Tuning a minibinder against a type-2 ice-structuring protein-like target

The most distinctive residue at this site is a phenylalanine on one of the target's helices, offering its aromatic ring alongside a glutamine and a leucine. The target is a type-2 ice-structuring protein-like sequence from Percomorphaceae, and the binder is a helical miniprotein of 74 residues. All structures here are models, and every effect on binding is predicted from them rather than measured.

Target sequence: MLSVSLLVCALLALSNAQSDDNISANETIIAPIGVEPIVKLAGTNCPLNWVLYQGRCFLFVPTQMHWAKAQENCLKQKGTLASIHNLDEYQFIQQLTTAEHLQTWVGGSDCQEEGLWFWIDSTHYDYNLWCPGQPDNSLDQCCLQINTGGGKCWDDVPCKSLNPSICVMPAN

Starting binder: SPKEDLKIFLEQLLNVLENGAGKPPEAVLNMLQNFYKMVQKVKPEDIGDILSPEAQKRLLKIVEKFMEEIEKEQ

Computed backbone of the complex, before any changes:
């Protein structure tokens, strides 16, 4: 018990020591007039089990489900299946999918019209990392899976496949 | 369960710290704060199973890596 708490405190102390190199970044968060800097910083908090990344909270759900059930599960927890908008965000999300980077559901689909990809959270579909040859025109494969194969890239797969999932919601 | 939740979260924390070049400092701080709170919800006898010798080695390597980076500032 005490050794775990001390180690956590040591890691927190080390993180704070490194943050003094970024004092100017912290000052740029503070708005000049009538701004609520504490509210914005408080809005970066996530509930227990959820992981904060740049204003959003992410949850890895290890239970294998088909895509629609994974989305329903995320909704019950006040989120949606996750959207991904750049390489740094994808790499962060991958760290949540265990050390093996398990094949995992995210919120992309082109089930409404082949070739037109949407994020279920209604954010702009502005990034992808398709595996070579993907997405293909295979029938019944319209749901987005990450961490595919050795390249850990994106694939369109049957929505009834069983995968763990990543949920996302805005941070408070 | 609190024990399983903590086990999963520790693995995610270790992954982030081990691979976190260019890390977002607020994300790491929030994870550490939540880890501390989650430890408080787990029985002391279960902590040993979660903080295995392998997990302790990984944490120590992370601390050593941070200390080496601080020392290069001389």
């Amino acid at each position: 018990m005490l050794s775990v708490s001390l180690l956590v405190c040591a890691l927190l102390a080390l993180s704070n020591a490194q943050s003094d190199d970024n004092i100017s970044a912290n000052e740029t968060i503070i708005a000049p007039i009538g701004v609520e800097p504490i509210v914005k910083l408080a809005g970066t908090n996530c509930p227990l089990n959820w992981v904060l990344y740049q204003g959003r909270c992410f949850l890895f759900v290890p239970t294998q489900m088909h895509w629609a059930k994974a989305q329903e599960n995320c909704l019950k927890q006040k989120g949606t299946l996750a959207s991904i908008h750049n390489l740094d965000e994808y790499q962060f999300i991958q760290q949540l999918t265990t050390a093996e980077h398990l094949q995992t559901w995210v919120g992309g689909s082109d089930c409404q019209e082949e070739g037109l990809w949407f994020w279920i959270d209604s954010t702009h579909y502005d990034y992808n990392l398709w595996c070579p040859g993907q997405p293909d025109n295979s029938l019944d494969q319209c749901c987005l899976q990450i961490n595919t194969g050795g390249g850990k890239c994106w694939d369109d797969v049957p929505c009834k496949s069983l995968n763990p999932s990543i949920c996302v919601m805005p941070a408070n | 369960s609190p024990k399983e939740d903590l086990k999963i979260f520790l693995e995610q924390l270790l992954n982030v710290l081990e691979n976190g070049a260019g890390k977002p400092p607020e994300a790491v701080l929030n994870m550490l704060q939540n880890f501390y709170k989650m430890v408080q919800k787990v029985k002391p006898e279960d902590i040993g199973d979660i903080l295995s010798p392998e997990a302790q080695k990984r944490l120590l390597k992370i601390v050593e890596k941070f200390m080496e980076e601080i020392e290069k500032e001389q």

That phenylalanine is target F92. At the start, binder helix 1 lies against it and nearby Q95 and L96, and also touches target N49. Binder helix 2 runs along target L48 in a loop and V51 and L52 in a strand. Other binder residues meet the target's hydrophobic N-terminal helix. Each variant is compared with the parent, meaning the best design up to that point.

L51→N is expected to reduce affinity. Binder L51 sits in a loop and packs against target V4, while the asparagine variant cannot be placed on the target with confidence. A polar amide is a poor partner for valine, so losing a greasy contact is a plausible cause. The starting design remains the parent.

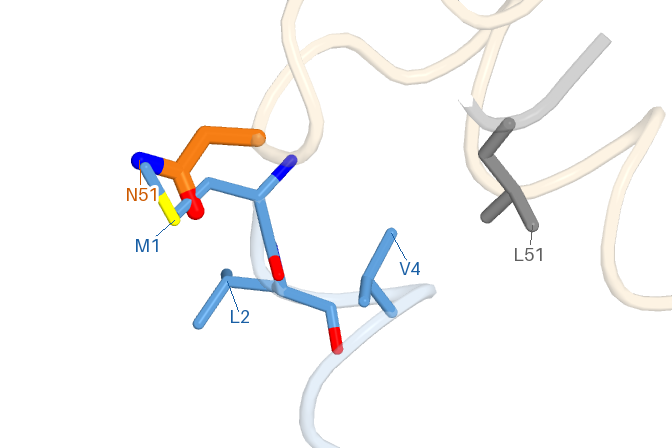
L51→N laid onto the parent's pose near target M1, L2 and V4, with the old side chain in gray, the new one in orange and target residues in blue. The close-ups each come from a single predicted structure, whose polar contacts are dashed; the discussion ignores those that don't recur across predictions.

With N15→R, computed binding goes down. Binder N15, in helix 1, rests against target Q95 and hydrogen-bonds to its backbone. No reliable pose emerges with arginine. It can donate hydrogen bonds too, but its long, charged side chain probably fits badly where a short amide already reaches the backbone.

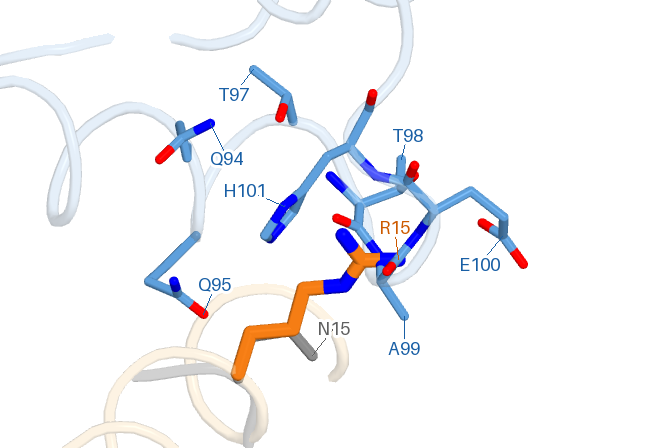
N15→R overlaid on the parent's pose, with target Q94, Q95 and T97 through H101.

A27→S outperforms the parent in silico by a wide margin. Binder A27, in helix 2, only grazes target L52. Serine hydrogen-bonds to the L52 backbone and packs against target F92. Elsewhere, binder N34 gains a hydrogen bond to the backbone of target C46, and binder V39 picks up target M1.

Serine is just alanine with a hydroxyl, so it can satisfy a backbone group in a tight space without adding much bulk. That bond may help seat the rest of helix 2, which would explain the more distant gains. This variant becomes the parent.

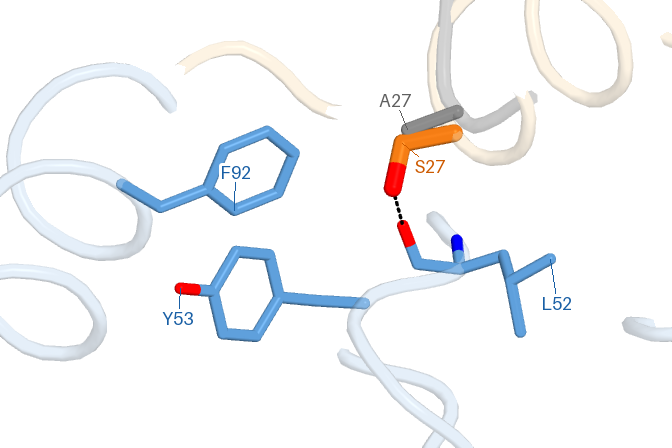
A27→S beside target L52, Y53 and F92.

F9→Y is computed to be strongly unfavorable. Binder F9, in helix 1, packs against target N49 and V51. Tyrosine keeps both contacts and adds a hydrogen bond to the backbone of target W50, while binder M38 loses its packing on target L48. Burying the hydroxyl may cost more than its bond repays, or it may disturb the neighboring packing. Either way, an extra hydrogen bond does not guarantee a better prediction.

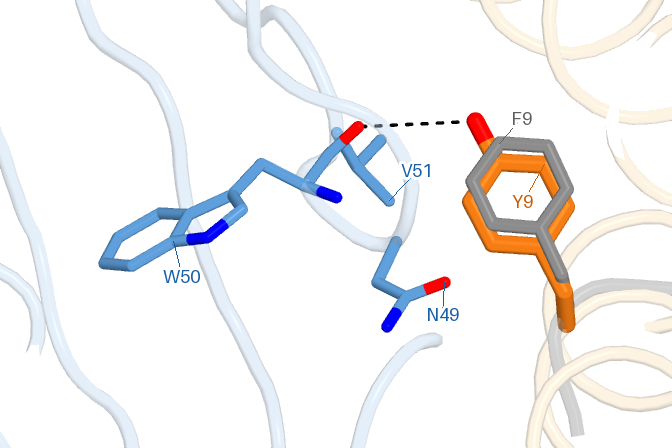
F9→Y with target N49, W50 and V51.

Computed binding drops sharply with Q12→W. Binder Q12, in helix 1, both packs against target L96 and hydrogen-bonds to its backbone. The tryptophan variant has no dependable binding mode. A large, rigid ring might seem a natural partner for leucine, but it probably cannot reproduce the reach and bonding geometry of a flexible amide.

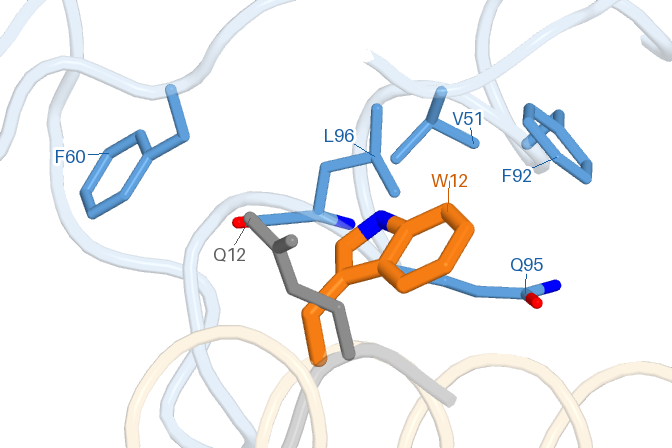
Q12→W placed on the parent's pose among target V51, F60, F92, Q95 and L96.

I8→T is expected to reduce affinity considerably. In the parent, binder I8 extends from helix 1 to pack against target P62, and with threonine the docking becomes uncertain. Threonine keeps the branched shape but is shorter and more polar, so it likely makes a poorer fit to the proline ring.

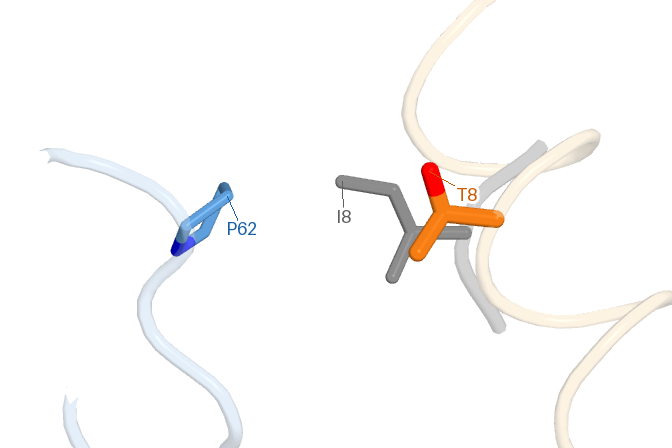
I8→T next to target P62.

M31→A underperforms badly in silico. Binder M31, in helix 2, lies against target V51, and the alanine variant settles into no convincing pose. Trimming a long, adaptable hydrophobic side chain to a methyl group presumably leaves a gap over the target's strand.

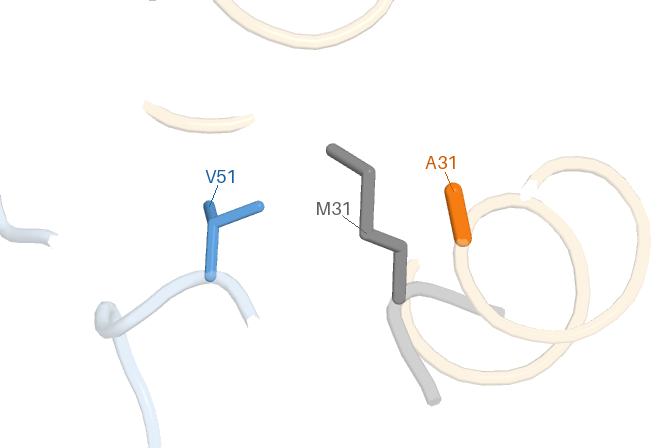
M31→A superimposed on the parent's pose at target V51.

For V16→D, computed binding falls a long way. Binder V16 is helix 1's contact with target F92, and aspartate leaves the complex without a trustworthy arrangement. The likely problem is replacing a compact nonpolar group with a carboxylate, which is costly to pull out of water and press against an aromatic ring.

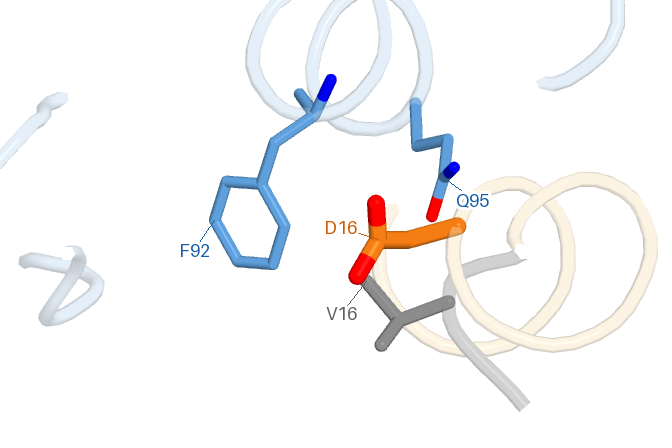
V16→D laid onto the parent's pose beside target F92 and Q95.

N34→I is computed to be very unfavorable. Binder N34, in helix 2, hydrogen-bonds to the backbones of target C46 and P47 and packs against L48. The isoleucine variant cannot be docked reliably. Its side chain could in principle suit the leucine, but it cannot hydrogen-bond, which suggests that this target loop needs a polar partner here.

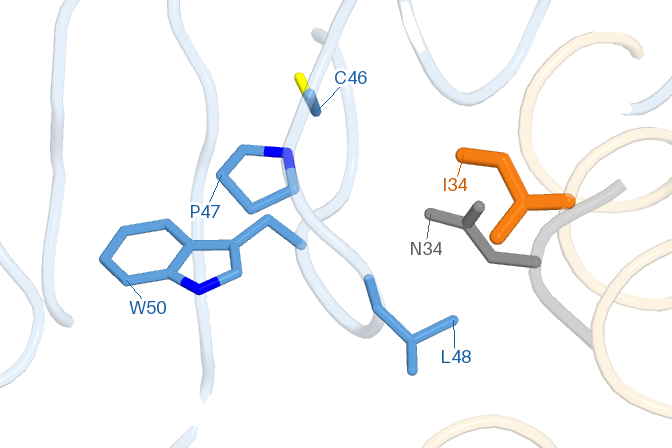
N34→I with target C46, P47, L48 and W50.

V16→F is expected to reduce affinity greatly. Binder V16's packing against target F92 gives way to an ill-defined pose, with no evidence of ring stacking. Since phenylalanine is hydrophobic, polarity alone cannot explain both this result and the aspartate one. The position seems to need valine's compact shape as well as its nonpolar surface.

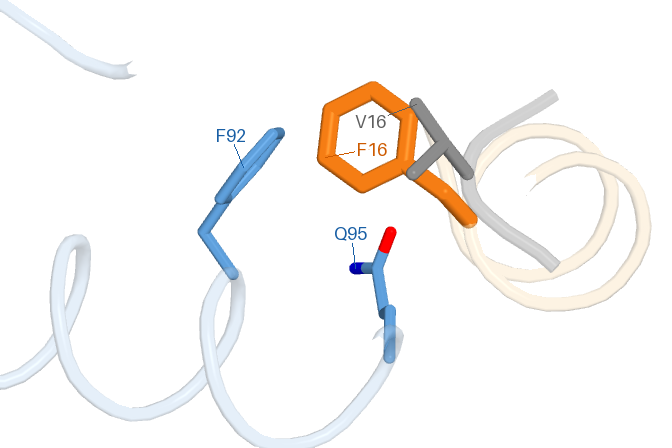
V16→F overlaid on the parent's pose near target F92 and Q95.

L29→K falls far short of the parent in silico. Binder L29, in helix 2, only brushes target L12 and S15, yet the lysine variant has no well-supported pose. Such light contacts do not explain so large an effect. A charge may be unwelcome near the target's hydrophobic N-terminal helix, or the leucine may support the binder's own fold.

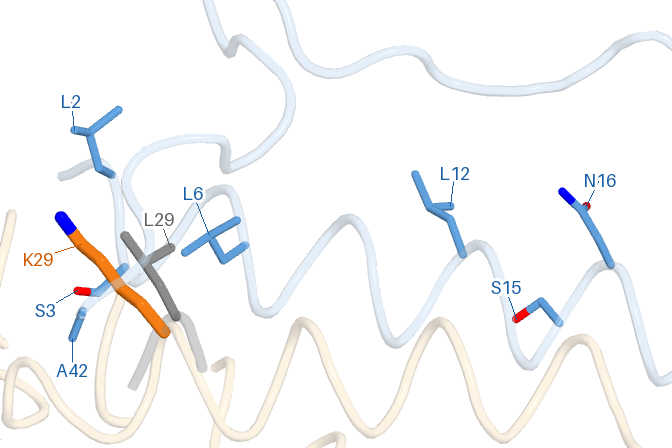
L29→K with target L2, S3, L6, L12, S15, N16 and A42.

With L59→Y, computed binding goes down steeply. Binder L59, in helix 4, packs against target L7 and L11, and tyrosine leaves the binder's placement in doubt. Leucines nest well against each other, and a longer, flat ring with a polar tip probably disrupts that fit.

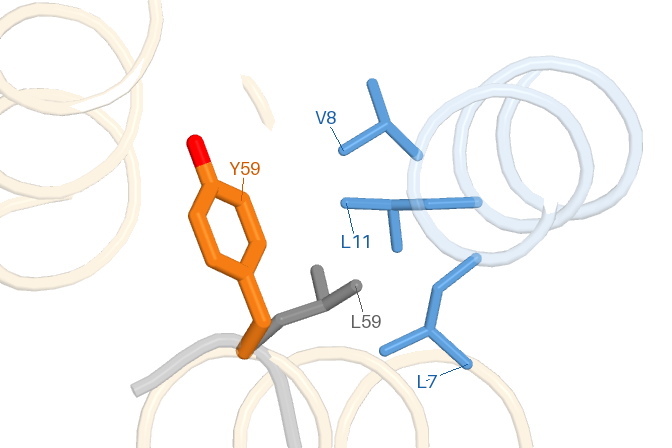
L59→Y beside target L7, V8 and L11.

I8→F is computed to be highly unfavorable. Binder I8 packs on target P62, whereas phenylalanine meets target F60 instead and the pose shifts. Binder F35 also loses target V4, and binder V39 loses target M1. Taken with the threonine result, this suggests that position 8 is sensitive to fit in both directions: a smaller polar residue and a larger aromatic one each fare much worse than isoleucine.

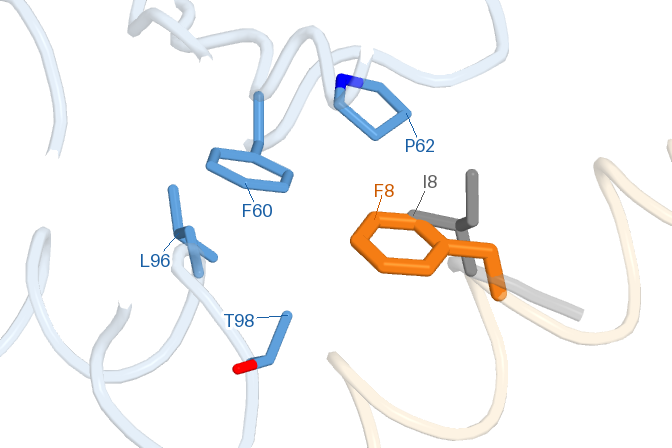
I8→F among target F60, P62, L96 and T98.

Q12→Y is expected to cause a large reduction in affinity. Binder Q12's hydrogen bond and packing at target L96 are replaced by no clear binding mode. Tyrosine, like tryptophan, carries a hydrogen-bond donor on a bulky ring. The shared outcome suggests that the donor must come on a slender side chain that can bring it to the backbone.

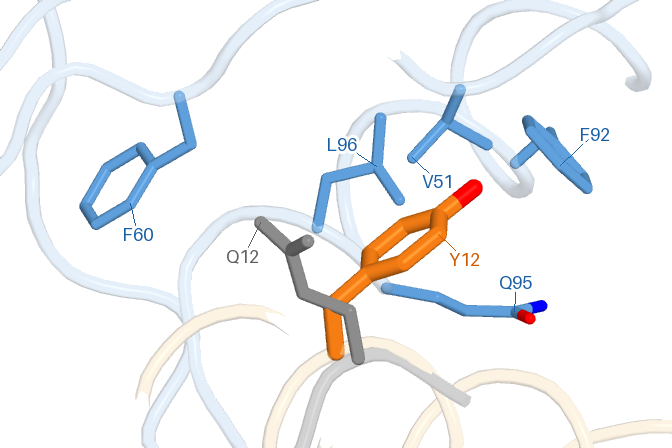
Q12→Y placed on the parent's pose with target V51, F60, F92, Q95 and L96.

F35→L leaves computed binding about the same. Binder F35, in helix 2, packs against target V4 and V8, while leucine has no consistent target contact. The pose shifts, binder L32 loses target L12, and binder V39 loses target M1. These particular contacts with the N-terminal region apparently contribute little, which also makes their loss a weak explanation for the I8→F result. The change is not kept.

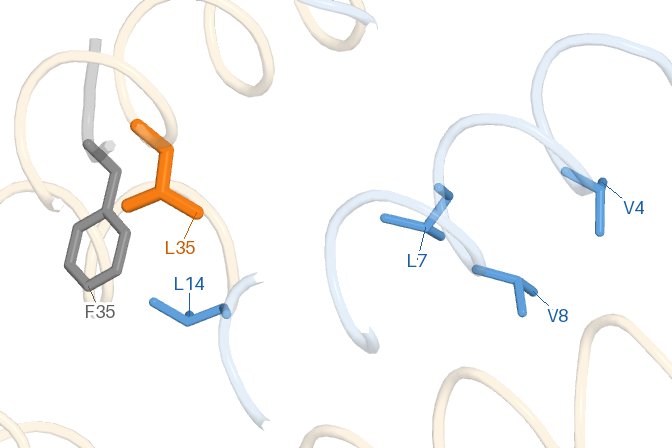
F35→L near target V4, L7, V8 and L14.

P24→H is expected to enhance affinity. Binder P24 lies in the loop before helix 2 and packs against target Y53 and F92, and histidine keeps the same partners. The pose shifts, separating binder L32 from target L11, binder F35 from target V4, and binder V39 from target M1.

The contacts alone do not explain the gain. A flat imidazole may suit the aromatic pair better, or removing proline may let the loop settle differently. Once more, some N-terminal contacts appear dispensable. This variant becomes the parent, with S27 retained.

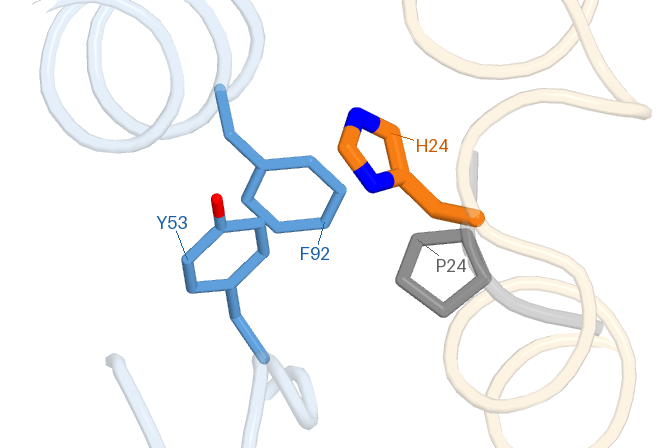
P24→H against target Y53 and F92.

V16→K underperforms the new parent heavily in silico. Binder V16 still packs on target F92, and lysine yields no credible pose. Lysine can pair with aromatic rings through a cation–π interaction, but nothing here supports one. With acidic, aromatic and basic replacements all faring poorly, a small nonpolar side chain looks the best match.

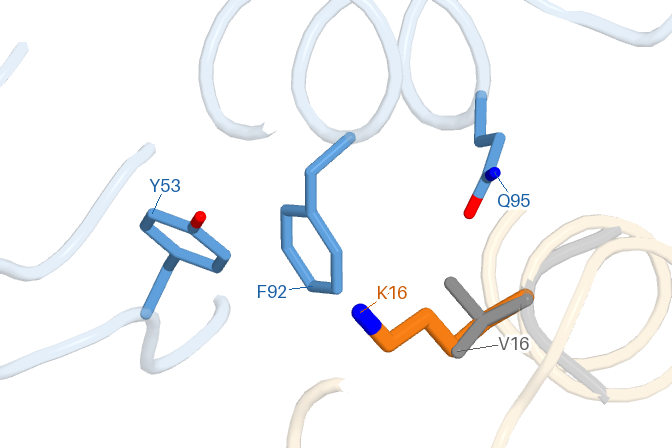
V16→K superimposed on the parent's pose near target Y53, F92 and Q95.

The best design overall is P24→H + A27→S. It far outperforms the start in silico and has a confidently predicted interface, with the serine supplying the larger step.

Final binder: SPKEDLKIFLEQLLNVLENGAGKHPESVLNMLQNFYKMVQKVKPEDIGDILSPEAQKRLLKIVEKFMEEIEKEQ

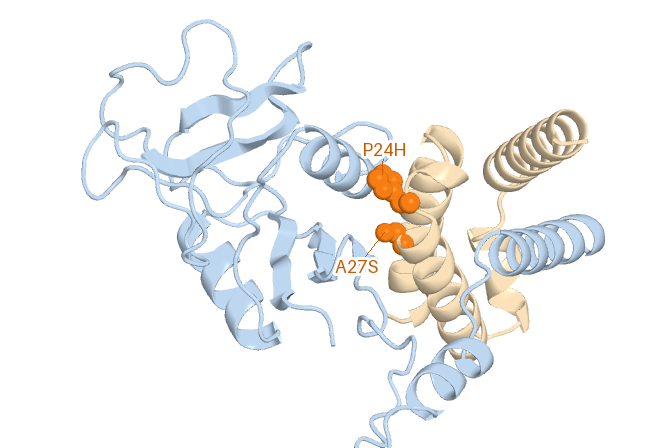
The whole final complex, with the target in pale blue, the binder in pale orange and the side chains that differ from the start as orange spheres.

The predictions favor a binder that surrounds target F92 with closely fitted side chains: compact, nonpolar V16, small S27, and H24, which also meets target Y53. They favor small or slender polar residues facing the target's backbone, with binder S27 bonding to L52, N34 to C46, Q12 to L96 and N15 to Q95. The final model also has hydrogen bonds from binder E11 to the target A99 backbone and from binder N30 to target N45, though neither position was varied.

Between these polar anchors, the predictions favor hydrophobic cover, with binder F9 and M31 on target V51. They also favor keeping binder I8, L29, L51 and L59, even though these are not among the final model's main contacts, while position 35 tolerates leucine. The changes to avoid, on this computed evidence, are bulky rings at binder positions 8, 12, 16 and 59, charges at 15, 16 and 29, added polarity at 8, 9 and 51, a shortened side chain at 31, and a purely hydrophobic one at 34.